Interviewer: Which surface of the target, a RidA family protein from Actinomycetota, does this nanobody cover?

The target sequence is: MYLSGRTATDGDTDVLVGLGDIKAQTKQVLINLLAALELAGGTIDDIVRMRVYVTPPFSKELFAKIHEVRAEFFNKAHYPASTLVVVYQLAREGAMIEIDADAVIAQK

The starting nanobody is: QVQLVETGGGLVQPGGSLRLSCAASGFTGRIFVMGWARQVPGKGLEWVSYIFYSGYASYQDSVKGRFTISRDNAKSTVYLQMNSLKPEDTAVYYCATNQRPTYRISSFKSWGQGTQVTVSS

Here is the predicted structure of the unmutated complex.
């Protein structure tokens, strides 16, 4: 399953959550990915790879905040493979982070 | 139409524990999110905790470490274990569900009638 990029929009209203707040945006992005996985019969643990796109400014402190939020969602022993890159701009106004992912969902 | 039945409220001393239950019926398909909101007298509703079908849970900061949410997907039932209760936890606790993935309180479609939790000496 290939998950298209998500920004921090509210799933019901399509409004950006957490303007200027990287931790709030990261949380909403992961919730949006989880929601898509649950529709397909999967869970966050089925993610095998993520690609993380962030806007400037980027720092070790910003990375730590992003990782702190991801640690709430993922099992420590089974973090997905991840690439993080800094991009000049994201398409949605105010977005500081976008994540796409690949998942493997076992058929039951 | 979705029906929600809450149980487990009551009067308890500070430091005590209660377990709330809420069973859902009258729906078709999956309930993506189940949760608890509370209303302190004279104030609006605030989220306490919610849990997604997969087991992902989130908590209001004031209850982290004291409250634990869980769900039994086979019984369509959500639980809230409330430990180390404080007087400020006194409220009417409402069960809420949505068949769509959301966490915003205004977006929830189905609500229980509420159960009173009172924490007092």

Designer: Mainly one face of a helix, where the target's Ile31, Leu34 and Ala35 lie between the polar Lys27, Gln28 and Glu38. An acidic loop carrying Asp10 and Asp12 flanks it, as does Phe73 from another helix. Numbering is sequential along each chain, with no antibody scheme. All structures and binding outcomes here are computed, not measured.

Interviewer: Start with P101W, in the binder's CDR3. Its proline rests against the target's Ala35.

Designer: This design scores below the starting one, and its position on the target is uncertain. Tryptophan may be too bulky here, and it removes proline's restraint on the loop.

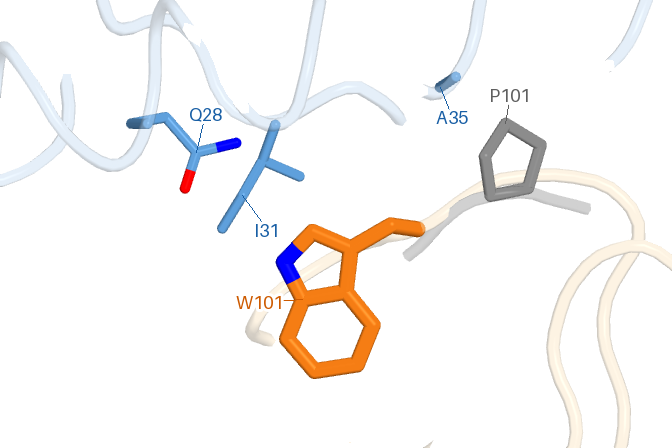
P101W near target Gln28, Ile31 and Ala35, with the old side chain gray, the new one orange and target residues blue. Dashes in these pictures mark polar contacts in a single prediction; a bond that most other predictions lack is treated as absent in the text.

Interviewer: What about R104A with S107E? The binder's Arg104 forms a salt bridge with target Asp10, and Ser107 lies against target Asp12.

Designer: The pair is expected to reduce affinity. No reliable binding arrangement emerges. Removing a positive charge and adding a negative one beside an acidic loop is a plausible cause.

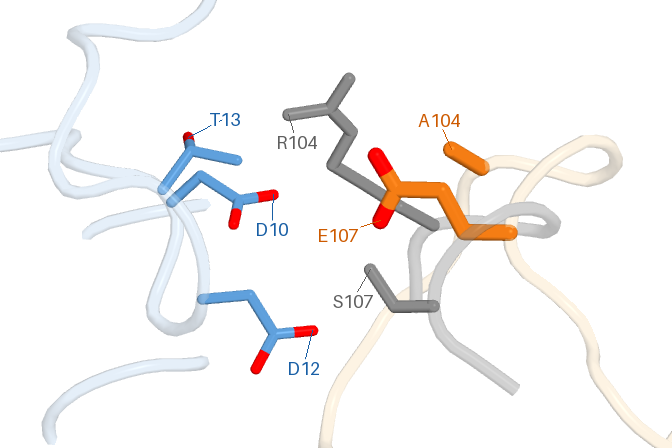
R104A and S107E beside target Asp10, Asp12 and Thr13.

Interviewer: Next are Y56L and R100V. In CDR2, Tyr56 touches the target's Leu34 and Phe73, while in CDR3, Arg100 only grazes its Asp12.

Designer: This scores far above the start and becomes the current lead. Leu56 keeps the contact with Phe73, and Val100 fits against the target's Gly11 and Asp12. The binder's Phe32 shifts onto target Ile31 and Ala35, and its Tyr53 gains a backbone hydrogen bond to Glu38. Smaller side chains may let the nanobody seat better, though neither change can be credited alone.

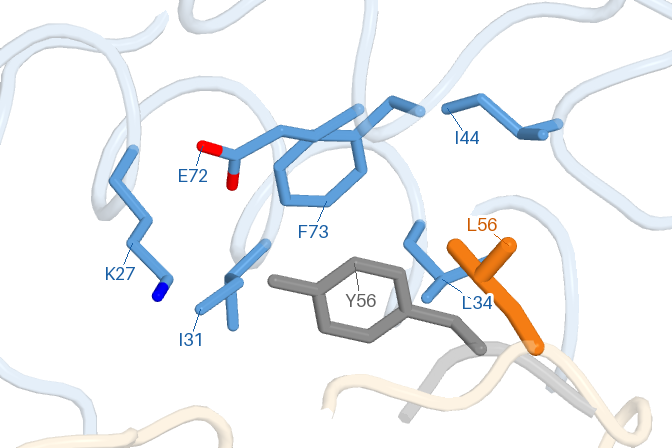
Y56L among target Lys27, Ile31, Leu34, Ile44, Glu72 and Phe73.

Interviewer: Then Y53E, replacing the tyrosine whose backbone bonds to the target's Glu38?

Designer: Expect a large reduction in affinity against the current lead. The new glutamate sits close to Glu38, where like charges probably repel, and the binder's Ser54 loses a hydrogen bond to target Thr43.

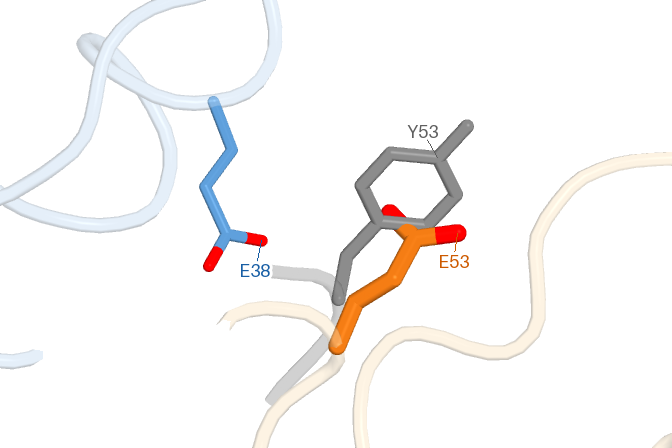
Y53E beside target Glu38.

Interviewer: Suppose Y53N comes with Y103Q. Tyr53 has that backbone bond, and the binder's Tyr103 covers target Lys27, Gln28 and Ile31 while hydrogen bonding to Ala24's backbone.

Designer: The design scores far below the current lead. Asn53 hardly reaches Glu38. Gln103 keeps the bond to Ala24 and still engages Gln28, but leaves Lys27 and Ile31. Polar bonds may be a poor substitute for a ring's broad contact, although either change could be responsible.

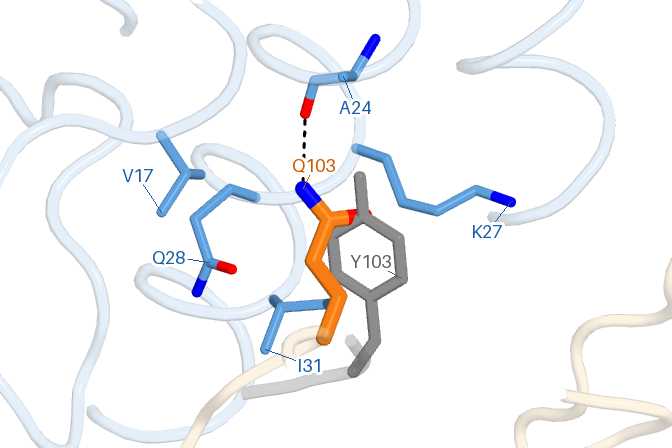
Y103Q near target Val17, Ala24, Lys27, Gln28 and Ile31.

Interviewer: And Y53A alone, at that same contact with Glu38?

Designer: It is expected to reduce affinity sharply. Alanine scarcely meets Glu38, so charge repulsion cannot be the whole story at this position. I infer that the tyrosine ring helps hold the CDR2 backbone where it can make its bond.

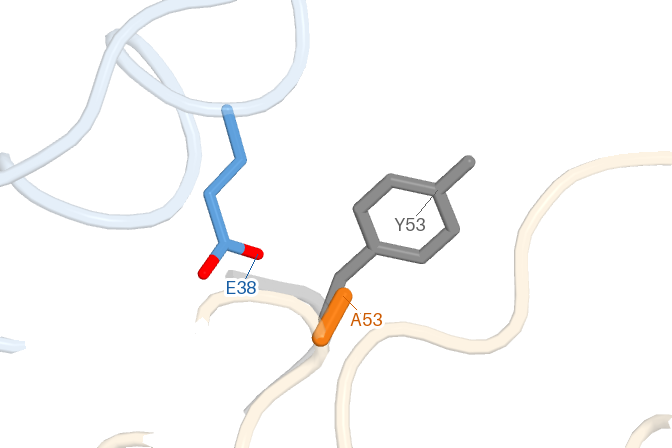
Y53A next to target Glu38.

Interviewer: How do Y50W and S107K fare? In the current lead, Tyr50 hydrogen bonds to target Lys27, and Ser107 to target Asp10.

Designer: They score far below it, and the complex cannot be modelled with confidence. Both replace a bonding hydroxyl with a larger group, which may not fit, even though lysine's charge complements the acidic loop.

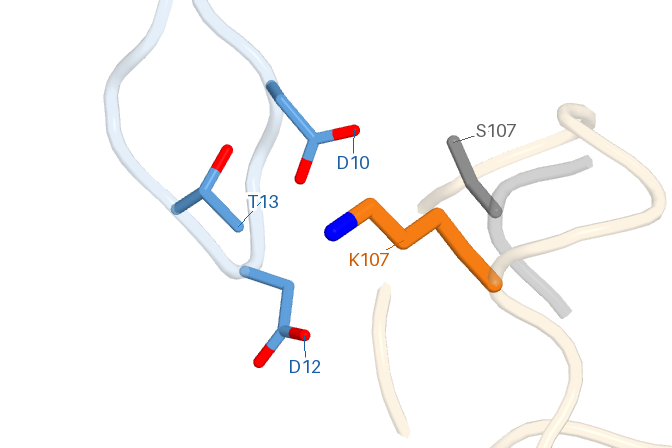
S107K near target Asp10, Asp12 and Thr13.

Interviewer: Now S107R with K109N. Ser107 bonds to Asp10, and the binder's Lys109 forms a salt bridge with the target's Asp12.

Designer: A large reduction in affinity is expected. Arg107 takes over the bridge to Asp12 but gives up the bond to Asp10, and Asn109 makes no lasting contact. The binder's Pro101 also loses a backbone bond to target Gln28. Moving the charge may disturb how CDR3 sits.

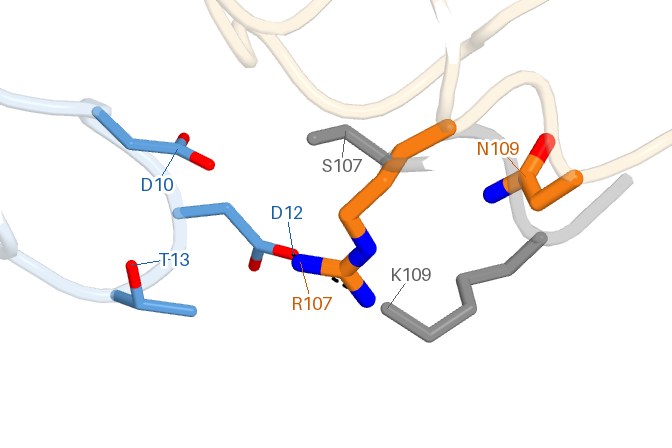
S107R and K109N beside target Asp10, Asp12 and Thr13.

Interviewer: Take F52M with Y53V. The binder's Phe52 rests on target Ile31 and Leu34, and Tyr53 bonds to Glu38.

Designer: That scores far below the current lead, with no dependable placement. Both replacements are hydrophobic, so ring shape may matter, but the other substitutions of Tyr53 suggest its loss could suffice.

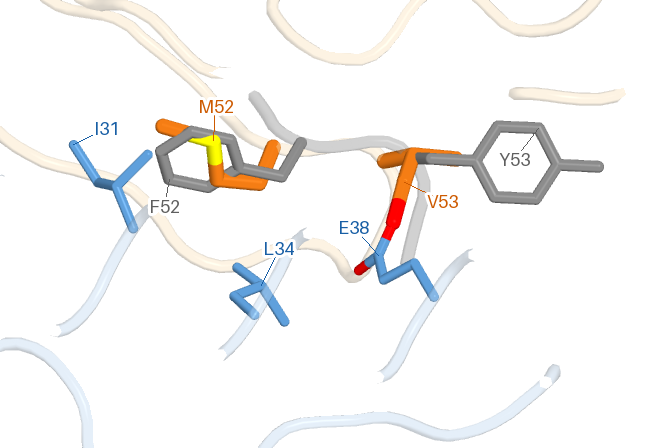
F52M and Y53V near target Ile31, Leu34 and Glu38.

Interviewer: What of R30P and S58D? Arg30, in CDR1, hydrogen bonds to the backbone of target Glu38, while Ser58 just brushes target Lys27.

Designer: Together they are expected to reduce affinity greatly. How this design would dock is unclear. Proline cannot donate arginine's hydrogen bond and may distort CDR1, but the aspartate could contribute too.

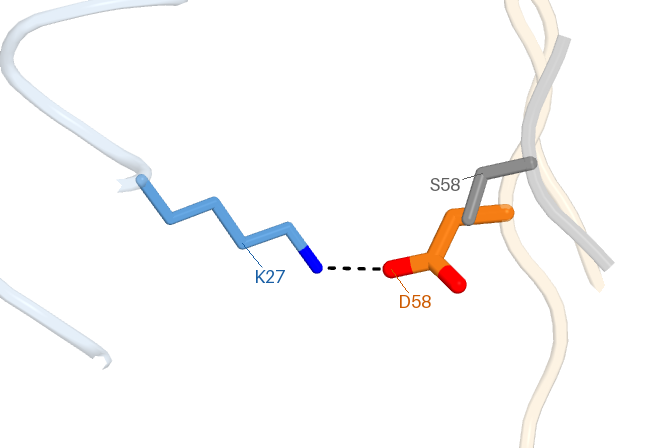
S58D beside target Lys27.

Interviewer: T102R changes a CDR3 threonine that hydrogen bonds to the target's Asp10. What happens?

Designer: It falls far below the current lead in score and yields no trustworthy complex. Arginine could pair with an aspartate in principle, but it probably lacks room where the short threonine fits.

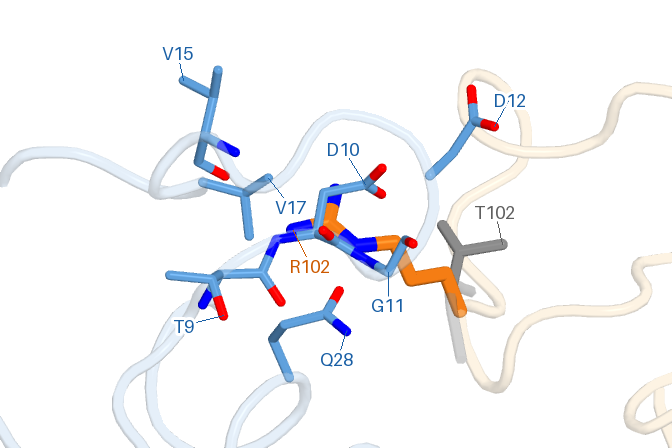
T102R laid onto the earlier design's pose, near target Asp10, Gly11, Asp12, Val17 and Gln28.

Interviewer: Consider F52N with Y103S. Phe52 covers the target's Ile31 and Leu34, and Tyr103 spans its Ala24, Lys27, Gln28 and Ile31.

Designer: Expected affinity is greatly reduced, and the binding mode is unresolved. Small polar side chains would likely leave the hydrophobic patch around Ile31 poorly covered.

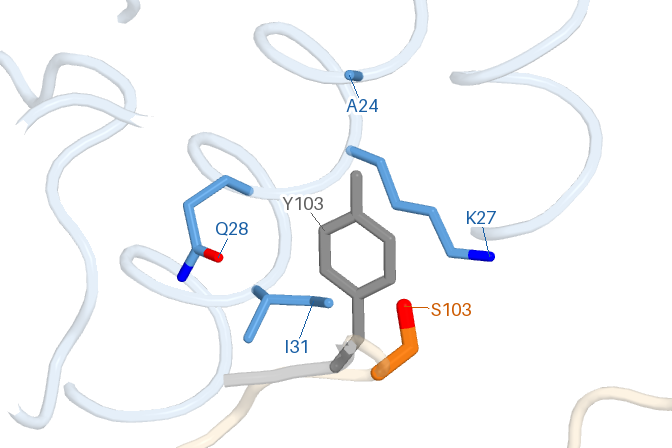
Y103S laid onto the earlier design's pose, near target Ala24, Lys27, Gln28 and Ile31.

Interviewer: And S54Q? The binder's Ser54 nestles against target Glu38 and Thr43, bonding to both through its hydroxyl and to Glu38 through its backbone.

Designer: The design scores far below the current lead. Glutamine keeps the backbone bond and touches both residues, but the side-chain bonds vanish. It is probably too long to place its polar group where serine does.

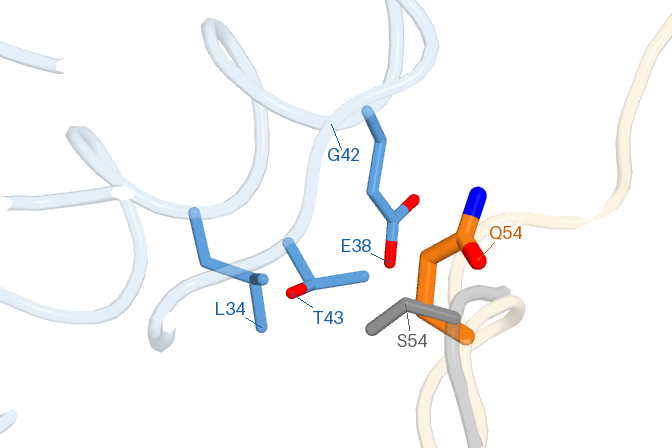
S54Q among target Leu34, Glu38, Gly42 and Thr43.

Interviewer: What does S58F do, at the serine that lightly touches target Lys27?

Designer: It is expected to enhance affinity, and this design becomes the current lead. Phe58 lies against the target's Lys27, Glu72 and Phe73, apparently filling space that serine left open. Ser54 loses its bond to Thr43, which suggests that its bonds to Glu38 matter more.

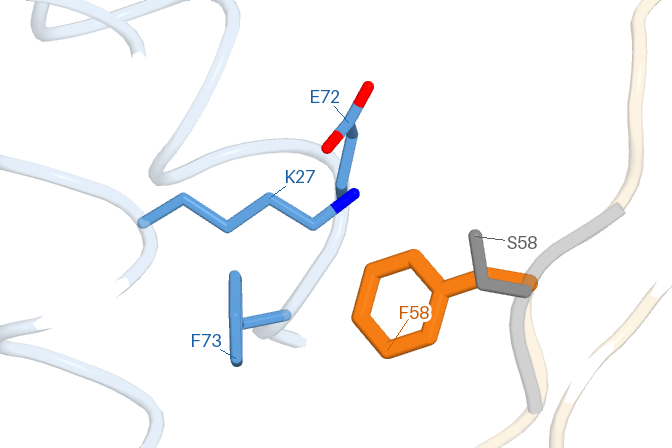
S58F near target Lys27, Glu72 and Phe73.

Interviewer: Next come R104V and S106P in CDR3. Arg104 now rests on the target's Val17, and Ser106 has no persistent contact.

Designer: The score is about level with the current lead, which stays. Val104 only skims Asp10 and Val17, Pro106 stays clear of the target, and Tyr103 picks up contact with Val17. The arginine's charge seems dispensable here.

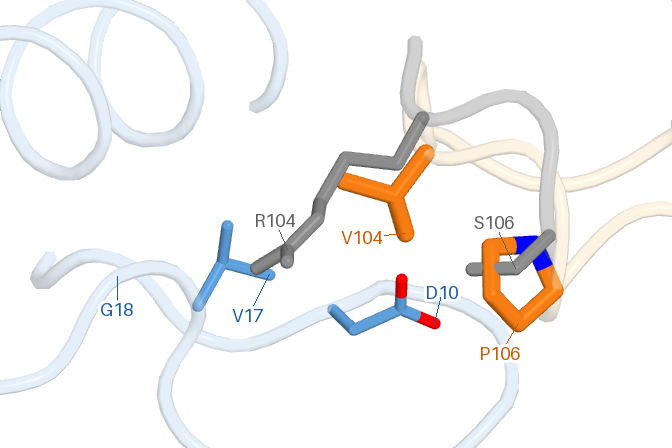
R104V and S106P near target Asp10, Val17 and Gly18.

Interviewer: How about S106P with I31L, in the binder's CDR1? Neither original residue touches the target steadily.

Designer: This pair scores far below the current lead, without a credible docked structure. Contacts don't explain it. Since the proline was tolerated alongside R104V, I suspect the binder's Ile31 supports the shape of CDR1.

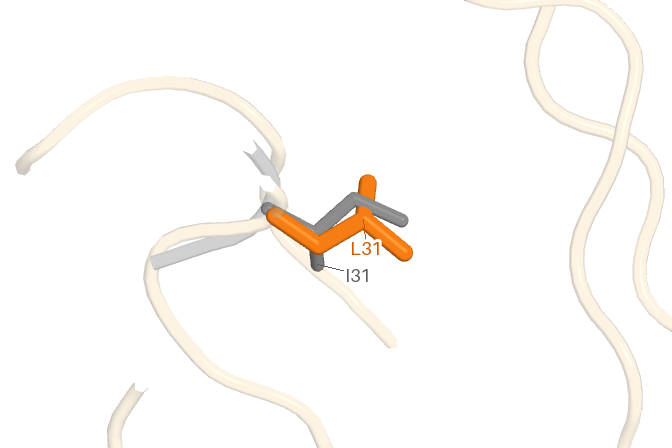
I31L laid onto the earlier design's pose, with no target residue close enough to draw.

Interviewer: Then L56H and R104W, where Leu56 meets the target's Phe73 and Arg104 its Val17?

Designer: They are expected to reduce affinity. Yet His56 keeps Phe73 and bonds to the backbone of target Glu72, while Trp104 touches target Val17, Gly18 and Ala24 and bonds to Gln28. The added contacts don't account for the result, though burying a polar histidine or accommodating tryptophan might carry a cost.

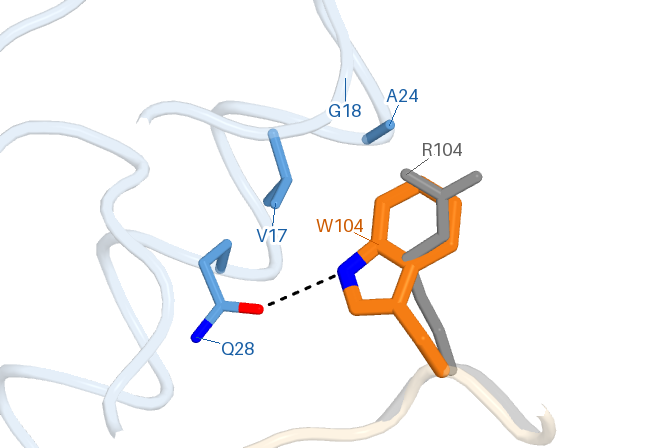
R104W among target Val17, Gly18, Ala24 and Gln28.

Interviewer: What about N98S with R104V? The binder's Asn98 has no stable target contact, and Arg104 lies on target Val17.

Designer: This scores above the current lead and replaces it. Val104 rests on Val17, which Tyr103 now also reaches, and the binder's Tyr50 settles against target Lys27. Ser98 stays off the target, so any effect is probably indirect, through CDR3's shape. R104V brought no gain alongside S106P, so its own share is uncertain.

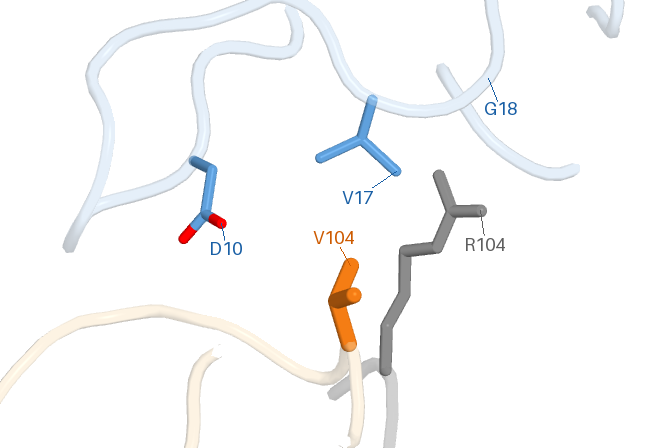
R104V near target Asp10, Val17 and Gly18.

Interviewer: And F52H with Y103D? Phe52 contacts target Ile31 and Leu34, and Tyr103 touches Val17, Lys27, Gln28 and Ile31 while bonding to Ala24.

Designer: A steep reduction in affinity is expected, and the prediction settles on no clear arrangement. A more polar ring and a short, charged side chain probably suit this largely hydrophobic surface poorly.

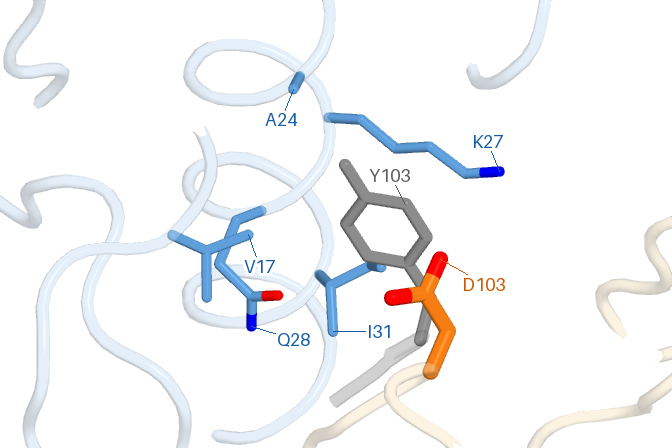
Y103D near target Val17, Ala24, Lys27, Gln28 and Ile31.

Interviewer: Which design is best overall?

Designer: The one carrying Y56L, R100V, S58F, N98S and R104V. It scores far above the start, and its interface is confidently predicted.

Its sequence is: QVQLVETGGGLVQPGGSLRLSCAASGFTGRIFVMGWARQVPGKGLEWVSYIFYSGLAFYQDSVKGRFTISRDNAKSTVYLQMNSLKPEDTAVYYCATSQVPTYVISSFKSWGQGTQVTVSS

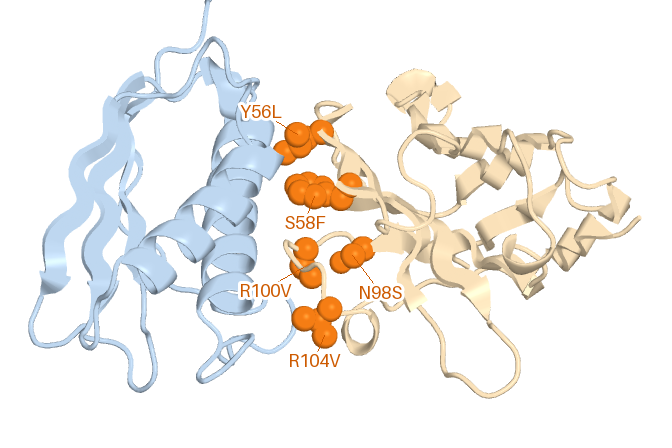
The final complex, with the target pale blue, the binder pale orange and side chains that differ from the start as orange spheres.

Interviewer: So what does this target want from a binder?

Designer: The predictions favor hydrophobic cover along the helix, with the binder's Phe32, Phe52, Pro101 and Tyr103 gathered around target Ile31. Beside them, Leu56 and an aromatic ring at position 58 meet the target's Phe73, and Tyr50 bonds to its Lys27. Target Glu38 is held by the binder's Arg30, the backbone of Tyr53 and a small hydroxyl at position 54.

Along the acidic loop, they favor compact side chains: valines at binder positions 100 and 104, Thr102 and Ser107 bonding to target Asp10, and Lys109 pairing with Asp12. Several of these preferences rest on paired changes, so they are less certain individually.

They argue against removing the rings at binder positions 52, 53 and 103, putting negative charge beside Glu38, or enlarging positions 54, 101, 102 and 107. Even next to the target's aspartates, fit appears to count for more than added positive charge.